This binder is a small designed protein of 81 residues, and its target is a cupin type-2 domain-containing protein, which may be shown here as a single domain. The structures were all computed, and every effect on binding is a prediction read from those models, not a measurement.

Target sequence: MTVVTPDRMIVEEGSAENPCGPNQTLWISEAGGLTQFGAFIEILPAGSRSSIKHWHSAEDEMVFVLEGQITLVEGDTETLLKPGYAATFRAGDPTGHFLENRGEAATRCLVVGSRAPVDKITYPDHDRVCHRDRSLPSDIWTDGAGNPASSPYG
Starting design: MDDFLEIEFNFDDDGMDPDEILRRIRRWFRRNAGDMASYRRFFIHLNIRGRRFRLYPDGDEDALFDLLERILRRALSRRRF

In silico complex, binder last:
């Protein structure tokens, strides 16, 4: 599908057990059959977060604010992002990051992330590492010492 | 007025792989093809282990099942991207 209109985006609603709060994800990459990166519009209600604080060993990420204002937390720094602002996170940069809607209105962001065959995602505040191999059906989780552990998402 | 059908599939079993889920969905479509012929449009809700997806099929059956396979891989991997 070359043209992805809003009604053709794949709508994903977060699990009720999501520690980041409710969200809605409008998948563009899946609707268009893209494989080399993910691209979606993320809608975050007031109080919700984009993710648990993390960084990727092998995947670049970008966030572009479409509507509303959202707080970027990056290491010990907090920055308010406004419509037209972009945040970029290079693969291998160990500064953990996430976005949080601390306002009263929902935010809309375009989010893009590359898809490496193998990636390691570190969650510095949770003592967790996700070991991702996209040829496998699921991720493998450990703590920072490499011992088997559960996902921090539950 | 256009008639449409909302179809809901629910899969809560952690032991079910994507191929088995796809086979069950294909079987459902084959068994219900006659009933569905009275509808011009349909809308699919897919609930997999607490993750909820909504899609509006566009194209032939092959395009639909290619799309469903991509969604299932996402749902079972718990991947953000």
């Amino acid at each position: 599908m070359t043209v992805v209109t809003p009604d053709r985006m794949i709508v994903e609603e977060g699990s009720a057990e999501n520690p980041c709060g409710p969200n809605q994800t409008l998948w563009i990459s899946e609707a268009g059959g893209l494989t080399q990166f993910g691209a979606f519009i993320e809608i975050l209600p007031a109080g919700s977060r984009s993710s648990i604080k993390h960084w990727h060993s092998a995947e670049d990420e970008m966030v572009f604010v479409l509507e509303g204002q959202i707080t970027l937390v990056e290491g010990d720094t907090e920055t308010l992002l406004k419509p037209g602002y972009a945040a970029t996170f290079r693969a291998g940069d160990p500064t953990g990051h996430f976005l949080e809607n601390r306002g009263e209105a929902a935010t809309r962001c375009l989010v893009v992330g590359s898809r490496a065959p193998v990636d390691k995602i570190t969650y510095p505040d949770h003592d967790r590492v996700c070991h991702r191999d996209r040829s496998l059906p699921s991720d493998i989780w450990t703590d920072g010492a490499g011992n088997p552990a559960s996902s921090p998402y539950g | 007025m256009d008639d449409f059908l909302e179809i809901e599939f629910n899969f809560d079993d952690d032991g079910m792989d994507p191929d088995e889920i796809l086979r069950r969905i294909r079987r459902w479509f084959r068994r219900n093809a006659g009933d569905m012929a009275s509808y011009r449009r349909f809308f699919i809700h897919l609930n997999i282990r607490g993750r909820r997806f909504r899609l509006y099929p566009d194209g032939d059956e092959d395009a639909l099942f290619d799309l469903l396979e991509r969604i299932l891989r996402r749902a079972l991997s718990r991947r953000r991207f």

In the starting model, the binder touched the target in three places. Its third strand ran along the target's strand at V11 to E13: R52 and R54 formed backbone-to-backbone hydrogen bonds there, and R51, R52 and R54 made salt bridges with E12 or E13. Its second helix rested L67 and I71 on the target's I10, while R70 and R74 reached E30. Its C-terminal tail supplied the third patch, with R79 near D139, R80 paired with E42, and F81 packed among F40, E61, V111, V112 and G113. From here on, each candidate was compared with the working design, the best version so far.

### Candidate 1: Y56E + R78V

For the Y56E + R78V variant, the predicted binding affinity held about steady. In the starting design, the binder's Y56 and R78 both sat in loops and made only slight contact with the target. E56 formed a salt bridge with the target's R8 but also came close to D7, which shares its negative charge, so gain and cost may have roughly cancelled. V78 still made little contact. The whole pose shifted, and R52 and R54 lost their salt bridges with E13. The starting design remained the working design.

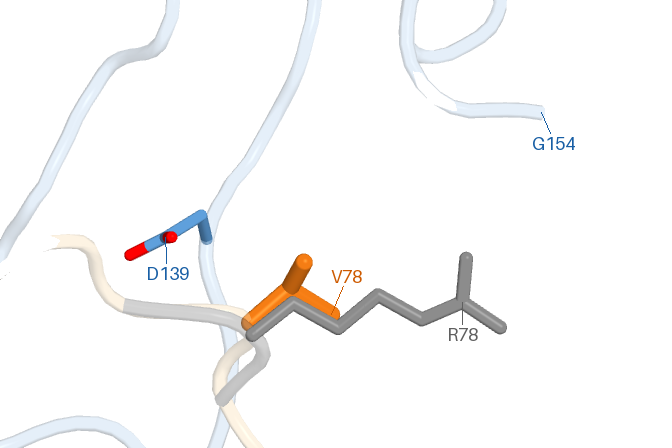
Close-up of R78V near the target's D139 and G154, with the old side chain in gray, the new one in orange and the target's residues in blue. Here and below, any dashes link polar atoms that lie close in one sampled model; the text follows the consensus of the predictions, so the two can differ.

### Candidate 2: R54T + R79I

Once R54T + R79I was introduced, the modelled interaction between binder and target strengthened. On the strand, T54 kept the backbone hydrogen bond with V11 but gave up R54's salt bridge with E13. In the tail, R79 had bridged to D139 and bonded to the backbone of D133 and L136, yet it sat close to two target arginines, R132 and R134. I79 packed instead on I121, C130, R132 and W141. An uncharged, greasy side chain probably suits that surface better, though the two mutations were not tested apart. This candidate became the working design.

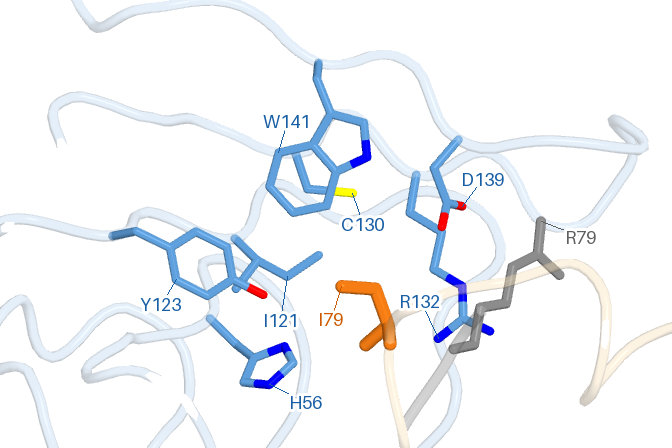
Close-up of R79I with the target's H56, I121, Y123, C130, R132, D139 and W141.

### Candidate 3: R80M + F81N

Relative to the working design, R80M + F81N gave a binder predicted to be poorer. R80 had made a salt bridge with the target's E42 and a hydrogen bond to the backbone of S50. F81 had packed on F40, E61, V111 and G113. M80 has no charge to offer E42, and polar N81 made only slight contacts, so the tail probably lost both its charge pairing and its greasy anchor. The pair cannot be divided into separate effects. The working design was kept.

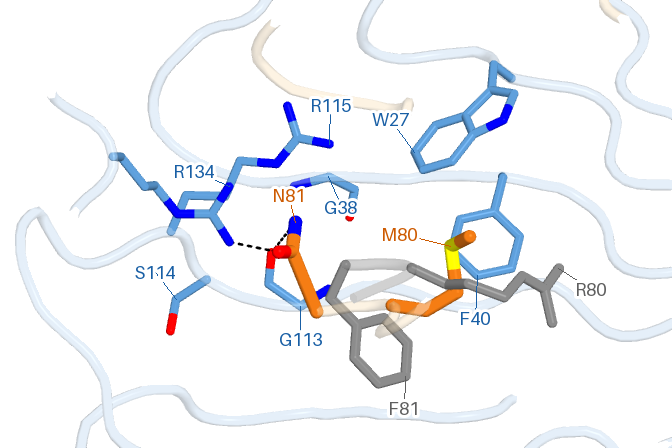
Close-up of F81N and R80M with the target's W27, G38, F40, G113, S114, R115 and R134.

### Candidate 4: L76A

The binder was changed by L76A, and what followed was a predicted enhancement of binding. L76, near the end of the second helix, had made only slight contact with the target's P137. A76 was no more firmly engaged, lying loosely near P137, S138 and D139. Elsewhere R70 gained packing on G33, while L55, Y56 and I71 each lost a contact. These contacts do not explain the gain. L76A was carried forward into the working design.

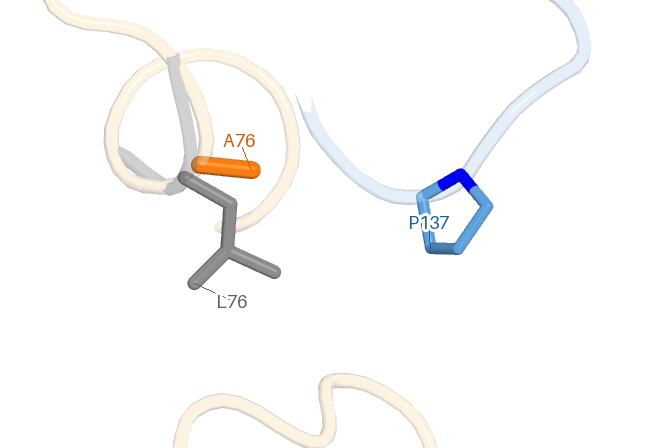
Close-up of L76A beside the target's P137.

### Candidate 5: R74N

For the R74N variant, binding to the target probably deteriorated. R74, on the second helix, had packed on the target's W27 and E30, although R115, R132 and R134 placed three like charges nearby. N74 removed that clash of charge, kept W27 and formed a hydrogen bond with E30, but it no longer packed on E30. The shorter side chain probably covered too little of the surface. The working design stayed as it was.

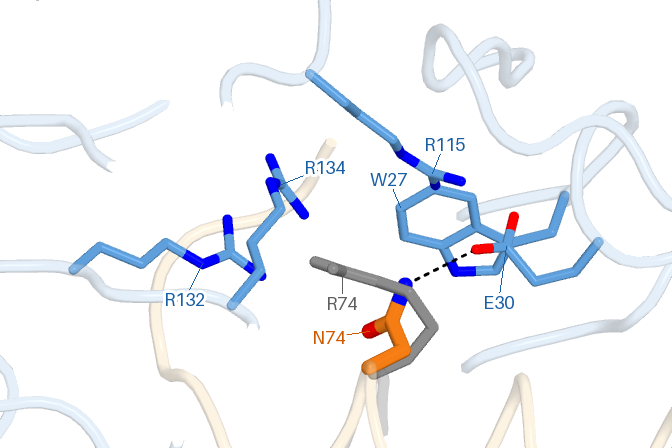
Close-up of R74N with the target's W27, E30, R115, R132 and R134.

### Candidate 6: R74H

Per the model, R74H probably lowered affinity for the target. H74 still packed on W27 and picked up a hydrogen bond with E12, but, like N74, it lost the packing on E30. Two other binder contacts also disappeared: R70 on G33 and F81 on H56. The new polar contact probably did not make up for the lost packing. R74 was retained.

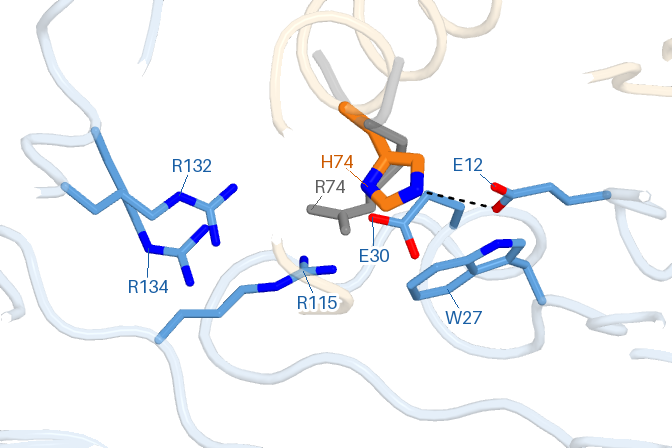
Close-up of R74H with the target's E12, W27, E30, R115, R132 and R134.

### Candidate 7: F53Q + T54I

For the F53Q + T54I variant, the predicted binding affinity declined sharply. Both residues sit on the binder's third strand. F53 had packed on the target's E12, and Q53 did the same while adding a hydrogen bond to it. I54 kept T54's backbone hydrogen bond with V11 and gained packing on that valine. On paper these contacts look no worse, so they leave the large drop unexplained, and the two mutations cannot be told apart. The working design was unchanged.

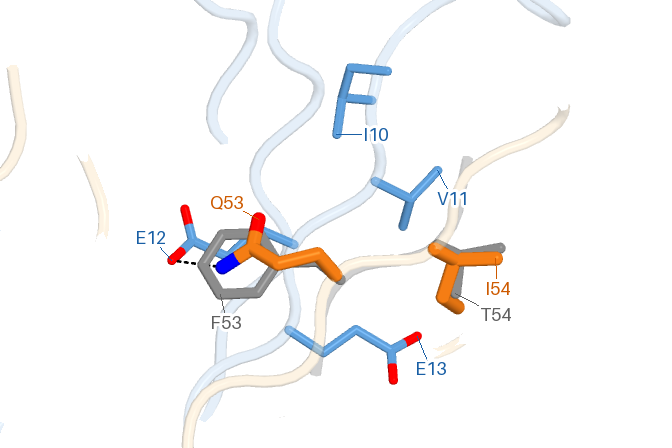
Close-up of F53Q and T54I with the target's I10, V11, E12 and E13.

### Candidate 8: D58Y + R80K

Once D58Y + R80K was introduced, the modelled interaction persisted about unaltered. In its loop, D58 had made a salt bridge with the target's R8, and Y58 kept only the packing. K80 held on to R80's salt bridge with E42 and its packing on F40, and it added a hydrogen bond to T25. Lysine carries the same positive charge as arginine, which probably helped the tail tolerate the swap. With no clear gain, the working design stood.

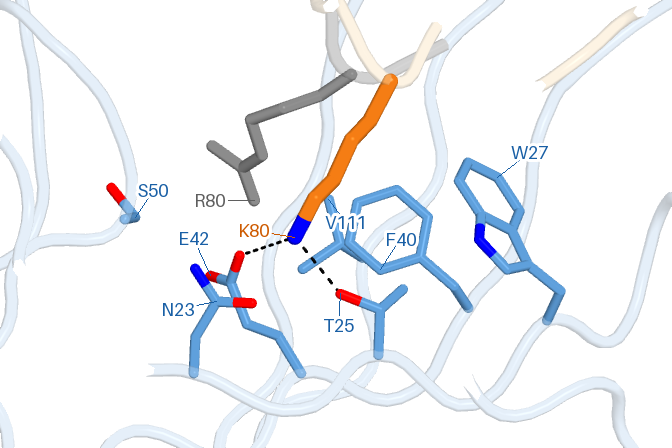
Close-up of R80K with the target's N23, T25, W27, F40, E42, S50 and V111.

### Candidate 9: L67I

Relative to the working design, L67I gave a binder predicted to be about equivalent. L67 had packed on the target's I10 from the second helix, and I67 did the same. The two side chains are similar in size and equally greasy, so little change is what one would expect. D58 lost its packing on R8, with no evident effect. L67 was kept.

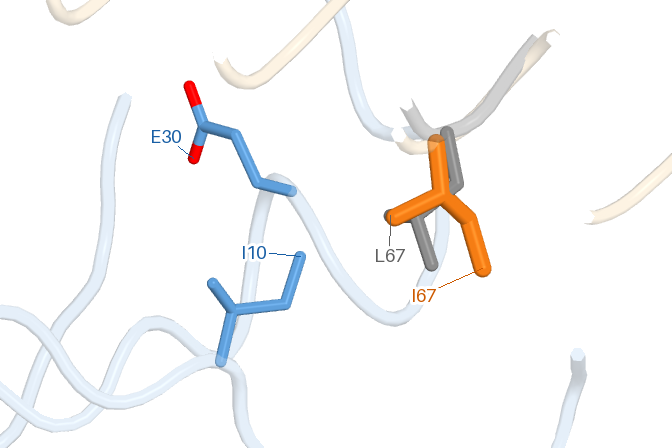
Close-up of L67I with the target's I10 and E30.

### Candidate 10: R74G

The binder was changed by R74G, and what followed was a large predicted impairment of binding. Glycine has no side chain to reach across the interface, and G74 kept no steady contact with the target. The packing on W27 and E30 vanished along with the nearby like charges, which suggests that the packing mattered more than relief from repulsion. F81 also lost its contact with H56. The working design still carried R74.

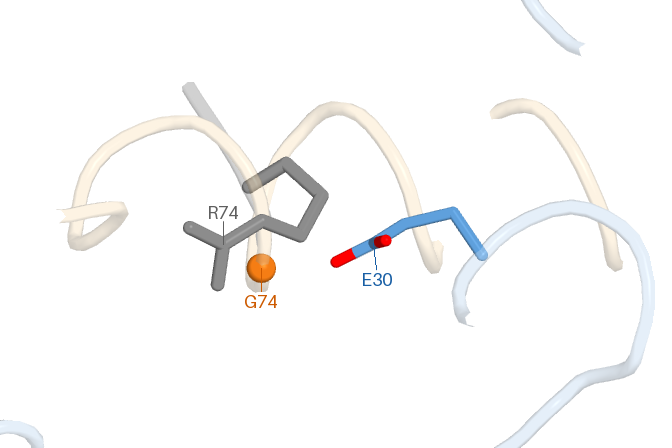
Close-up of R74G near the target's E30, with the old binder laid onto the new pose.

### Candidate 11: F65K + R74L

For the F65K + R74L variant, binding to the target probably improved. L74 kept the packing on both W27 and E30 while removing the positive charge that had sat near R115, R132 and R134, a plausible source of the gain. Residue 65, also on the second helix, had no steady target contact before or after. Elsewhere, R41 gained a salt bridge with D7, and R49 a hydrogen bond to the backbone of P137, while D58 lost its contacts with R8. The mutations were not separated, so the credit is shared. Both entered the working design.

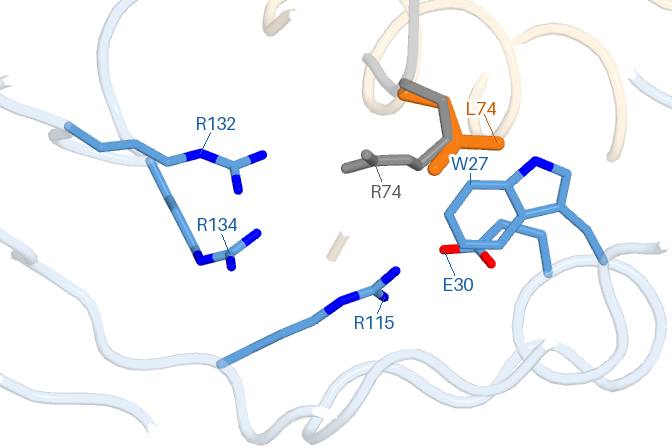
Close-up of R74L with the target's W27, E30, R115, R132 and R134.

### Candidate 12: R52K

Per the model, R52K probably lowered affinity for the target. On the third strand, R52 had joined E13 through a backbone hydrogen bond and also packed on it. K52 kept the backbone bond but lost the packing. Both side chains are positive, so charge alone seems not to be enough here. Farther away, R78 lost its contacts with Y153, while D58 regained its salt bridge with R8. The working design kept R52.

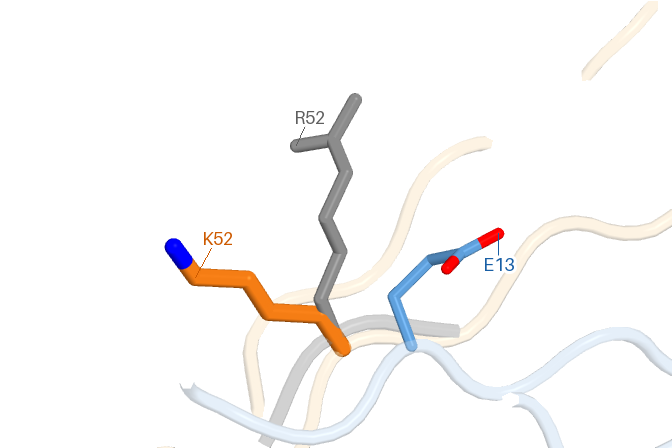
Close-up of R52K beside the target's E13.

### Candidate 13: R52K + F81L

For the R52K + F81L variant, the predicted binding affinity declined. K52 again lost the packing on E13. L81 still packed on the target's F40, E61 and V111, but no longer on H56, V112 or G113, as might be expected of a smaller side chain. R52K had already scored as a loss by itself, so this pair could not show what F81L contributed. Neither mutation was adopted.

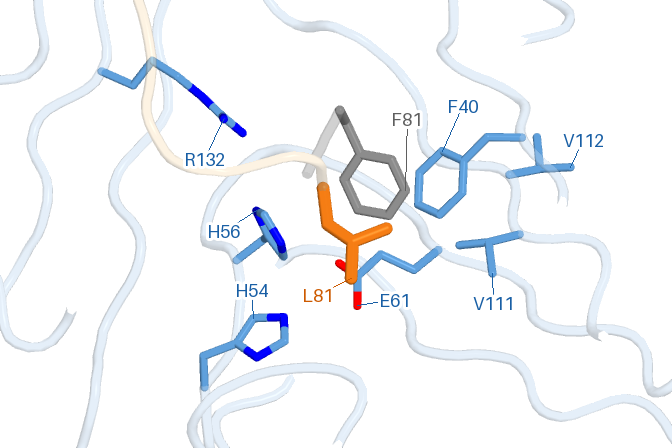
Close-up of F81L with the target's F40, H54, H56, E61, V111, V112 and R132.

### Candidate 14: L74F

Once L74F was introduced, the modelled interaction weakened greatly. F74 packed on the same two target residues as L74, W27 and E30. The losses lay elsewhere: R49's hydrogen bond to the backbone of P137, S77's with D139, and R78's to the backbone of Y153. The bulkier aromatic ring may fit this spot poorly, but the contacts at position 74 do not show it directly. L74 stayed.

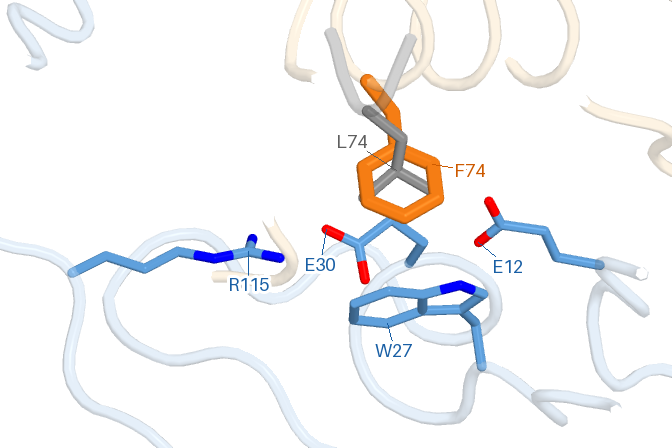
Close-up of L74F with the target's E12, W27, E30 and R115.

### Candidate 15: R52E + F53L

Relative to the working design, R52E + F53L gave a binder predicted to be much poorer. E52 kept the backbone hydrogen bond with E13 but lost R52's packing. It also set a negative side chain against an acidic stretch of the target, and that repulsion probably hurt. L53 still packed on E12 and added I10. The two mutations came together, so their shares are unknown. The working design was kept.

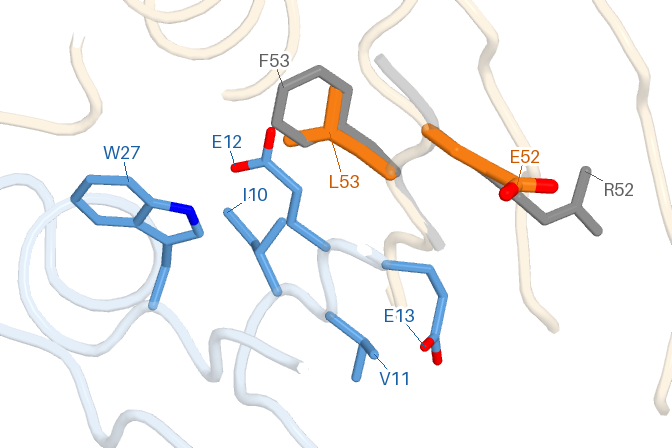
Close-up of F53L and R52E with the target's I10, V11, E12, E13 and W27.

### Candidate 16: R41N + R52K

The binder was changed by R41N + R52K, and what followed was a predicted impairment of binding. R41, in a loop, had made a salt bridge with the target's D7, and uncharged N41 made no steady contact. K52 lost the packing on E13, as it had before. Since R52K was unfavorable alone, the cost of losing R41 remains open. The working design did not change.

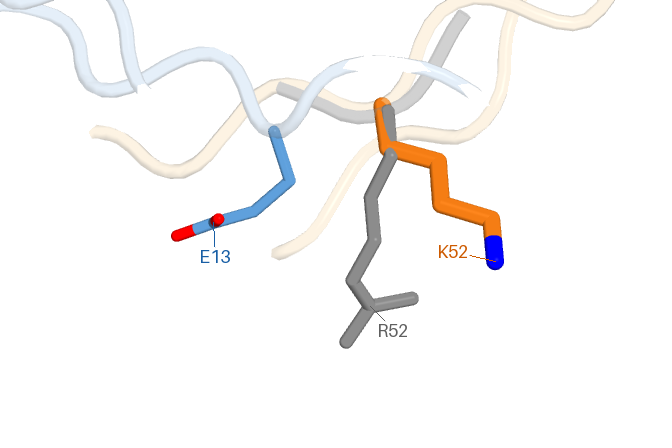
Close-up of R52K beside the target's E13.

### Candidate 17: F81L

For the F81L variant, binding to the target probably persisted about unchanged. L81 kept F40, E61 and V111 and gave up H56, V112 and G113. Its backbone still bonded to R132, though no longer to R134. Leucine is smaller than phenylalanine but also greasy, which may be why the pocket accepted it. With no clear advantage, F81 remained.

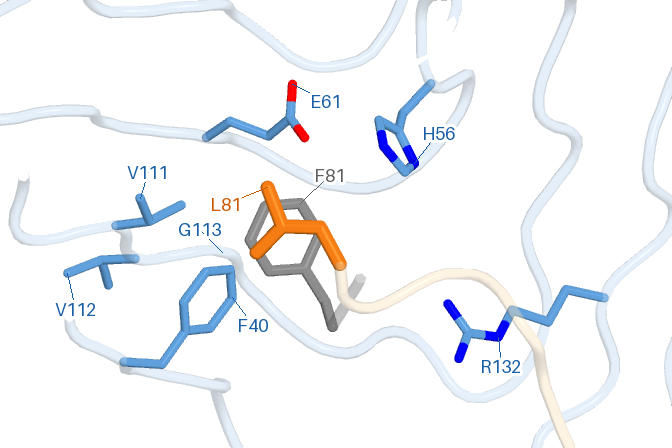
Close-up of F81L with the target's F40, H56, E61, V111, V112, G113 and R132.

### Candidate 18: R70F + L74E

Per the model, R70F + L74E probably lowered affinity for the target by a large margin. R70 had made a hydrogen bond to the backbone of E30 and packed on E30 and G33. F70 gave up the hydrogen bond but packed on I10, W27 and E30. E74 kept W27, lost E30 and came close to E12, where two negative charges probably repel. The damage cannot be split between the positions. Both original residues were kept.

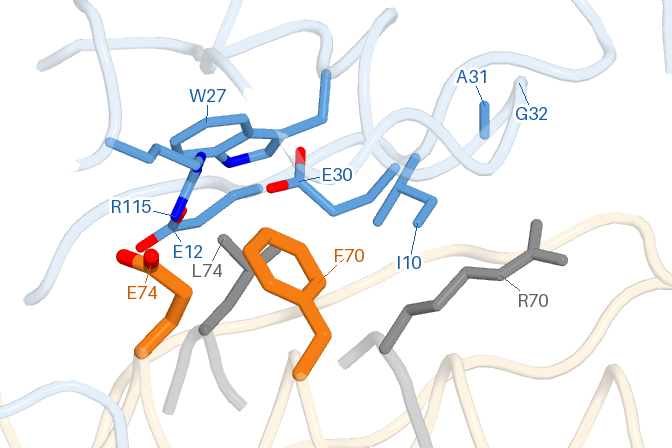
Close-up of R70F and L74E with the target's I10, E12, W27, E30, A31, G32 and R115.

### Candidate 19: I71F + L74K

For the I71F + L74K variant, the predicted binding affinity declined greatly. F71 packed on the target's I10 just as I71 had. K74 still packed on W27 and E30 but brought a positive charge back near R115, a likely cost. R49, R70 and R78 each lost a contact as well. Neither mutation can be blamed alone, and the working design stood.

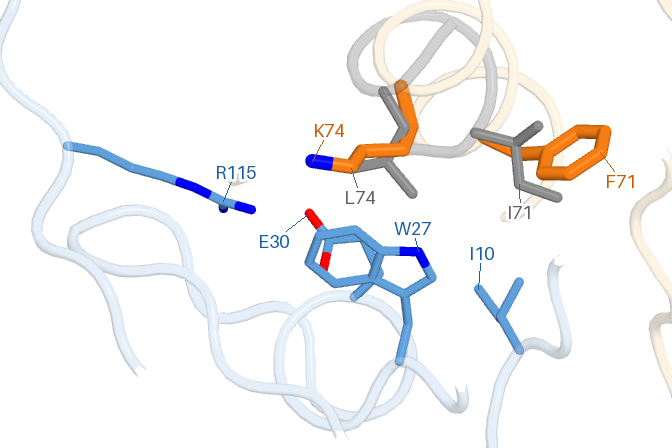
Close-up of L74K and I71F with the target's I10, W27, E30 and R115.

### The overall best

The best design was the one reached with F65K + R74L. It differs from the start by R54T, F65K, R74L, L76A and R79I, and its predicted binding was far better than the starting design's.

Final design: MDDFLEIEFNFDDDGMDPDEILRRIRRWFRRNAGDMASYRRFFIHLNIRGRRFTLYPDGDEDALKDLLERILRLAASRIRF

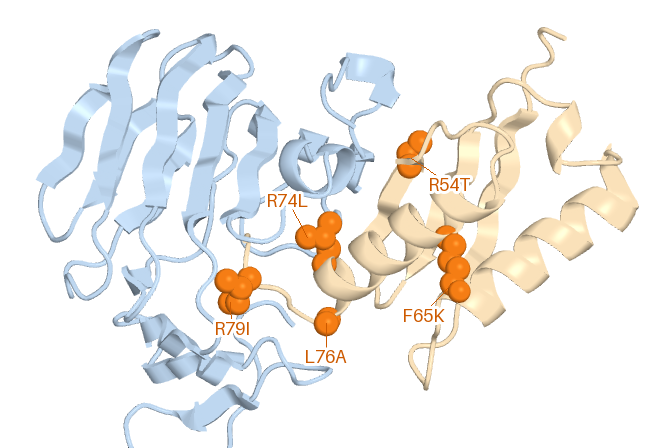
The whole final complex, with the target in pale blue, the binder in pale orange and the side chains that differ from the start as orange spheres.

### What this target wants from a binder

The predictions favor a positive, well-packed strand facing the target's acidic E12 and E13. Arginine at binder position 52 was the clearest case: lysine was worse alone, and glutamate was much worse alongside F53L. F53 and T54 are best left alone, since changing them together was costly for reasons the contacts do not reveal.

At position 74, the predictions favor a mid-sized, uncharged, greasy side chain against W27 and E30. Leucine did best, though it arrived with F65K. Asparagine and histidine packed less and fared worse, while glycine and phenylalanine fared much worse. Lysine and glutamate also appeared in much poorer designs, each with a second mutation. Nearby, position 67 needs only a greasy residue on I10, and leucine and isoleucine served equally. Small alanine was favored at 76, without a clear reason.

In the tail, position 81 calls for a greasy side chain among F40, E61 and V111: phenylalanine and leucine ranked about the same, while asparagine appeared in a poorer pair. Position 80 seems to want a positive charge for E42, and isoleucine at 79 looks well matched to I121, C130 and W141, though both readings rest on paired mutations. What to avoid, on these predictions, is negative charge facing E12 and E13, extra positive charge near R115, R132 and R134, and the loss of packing on W27 and E30.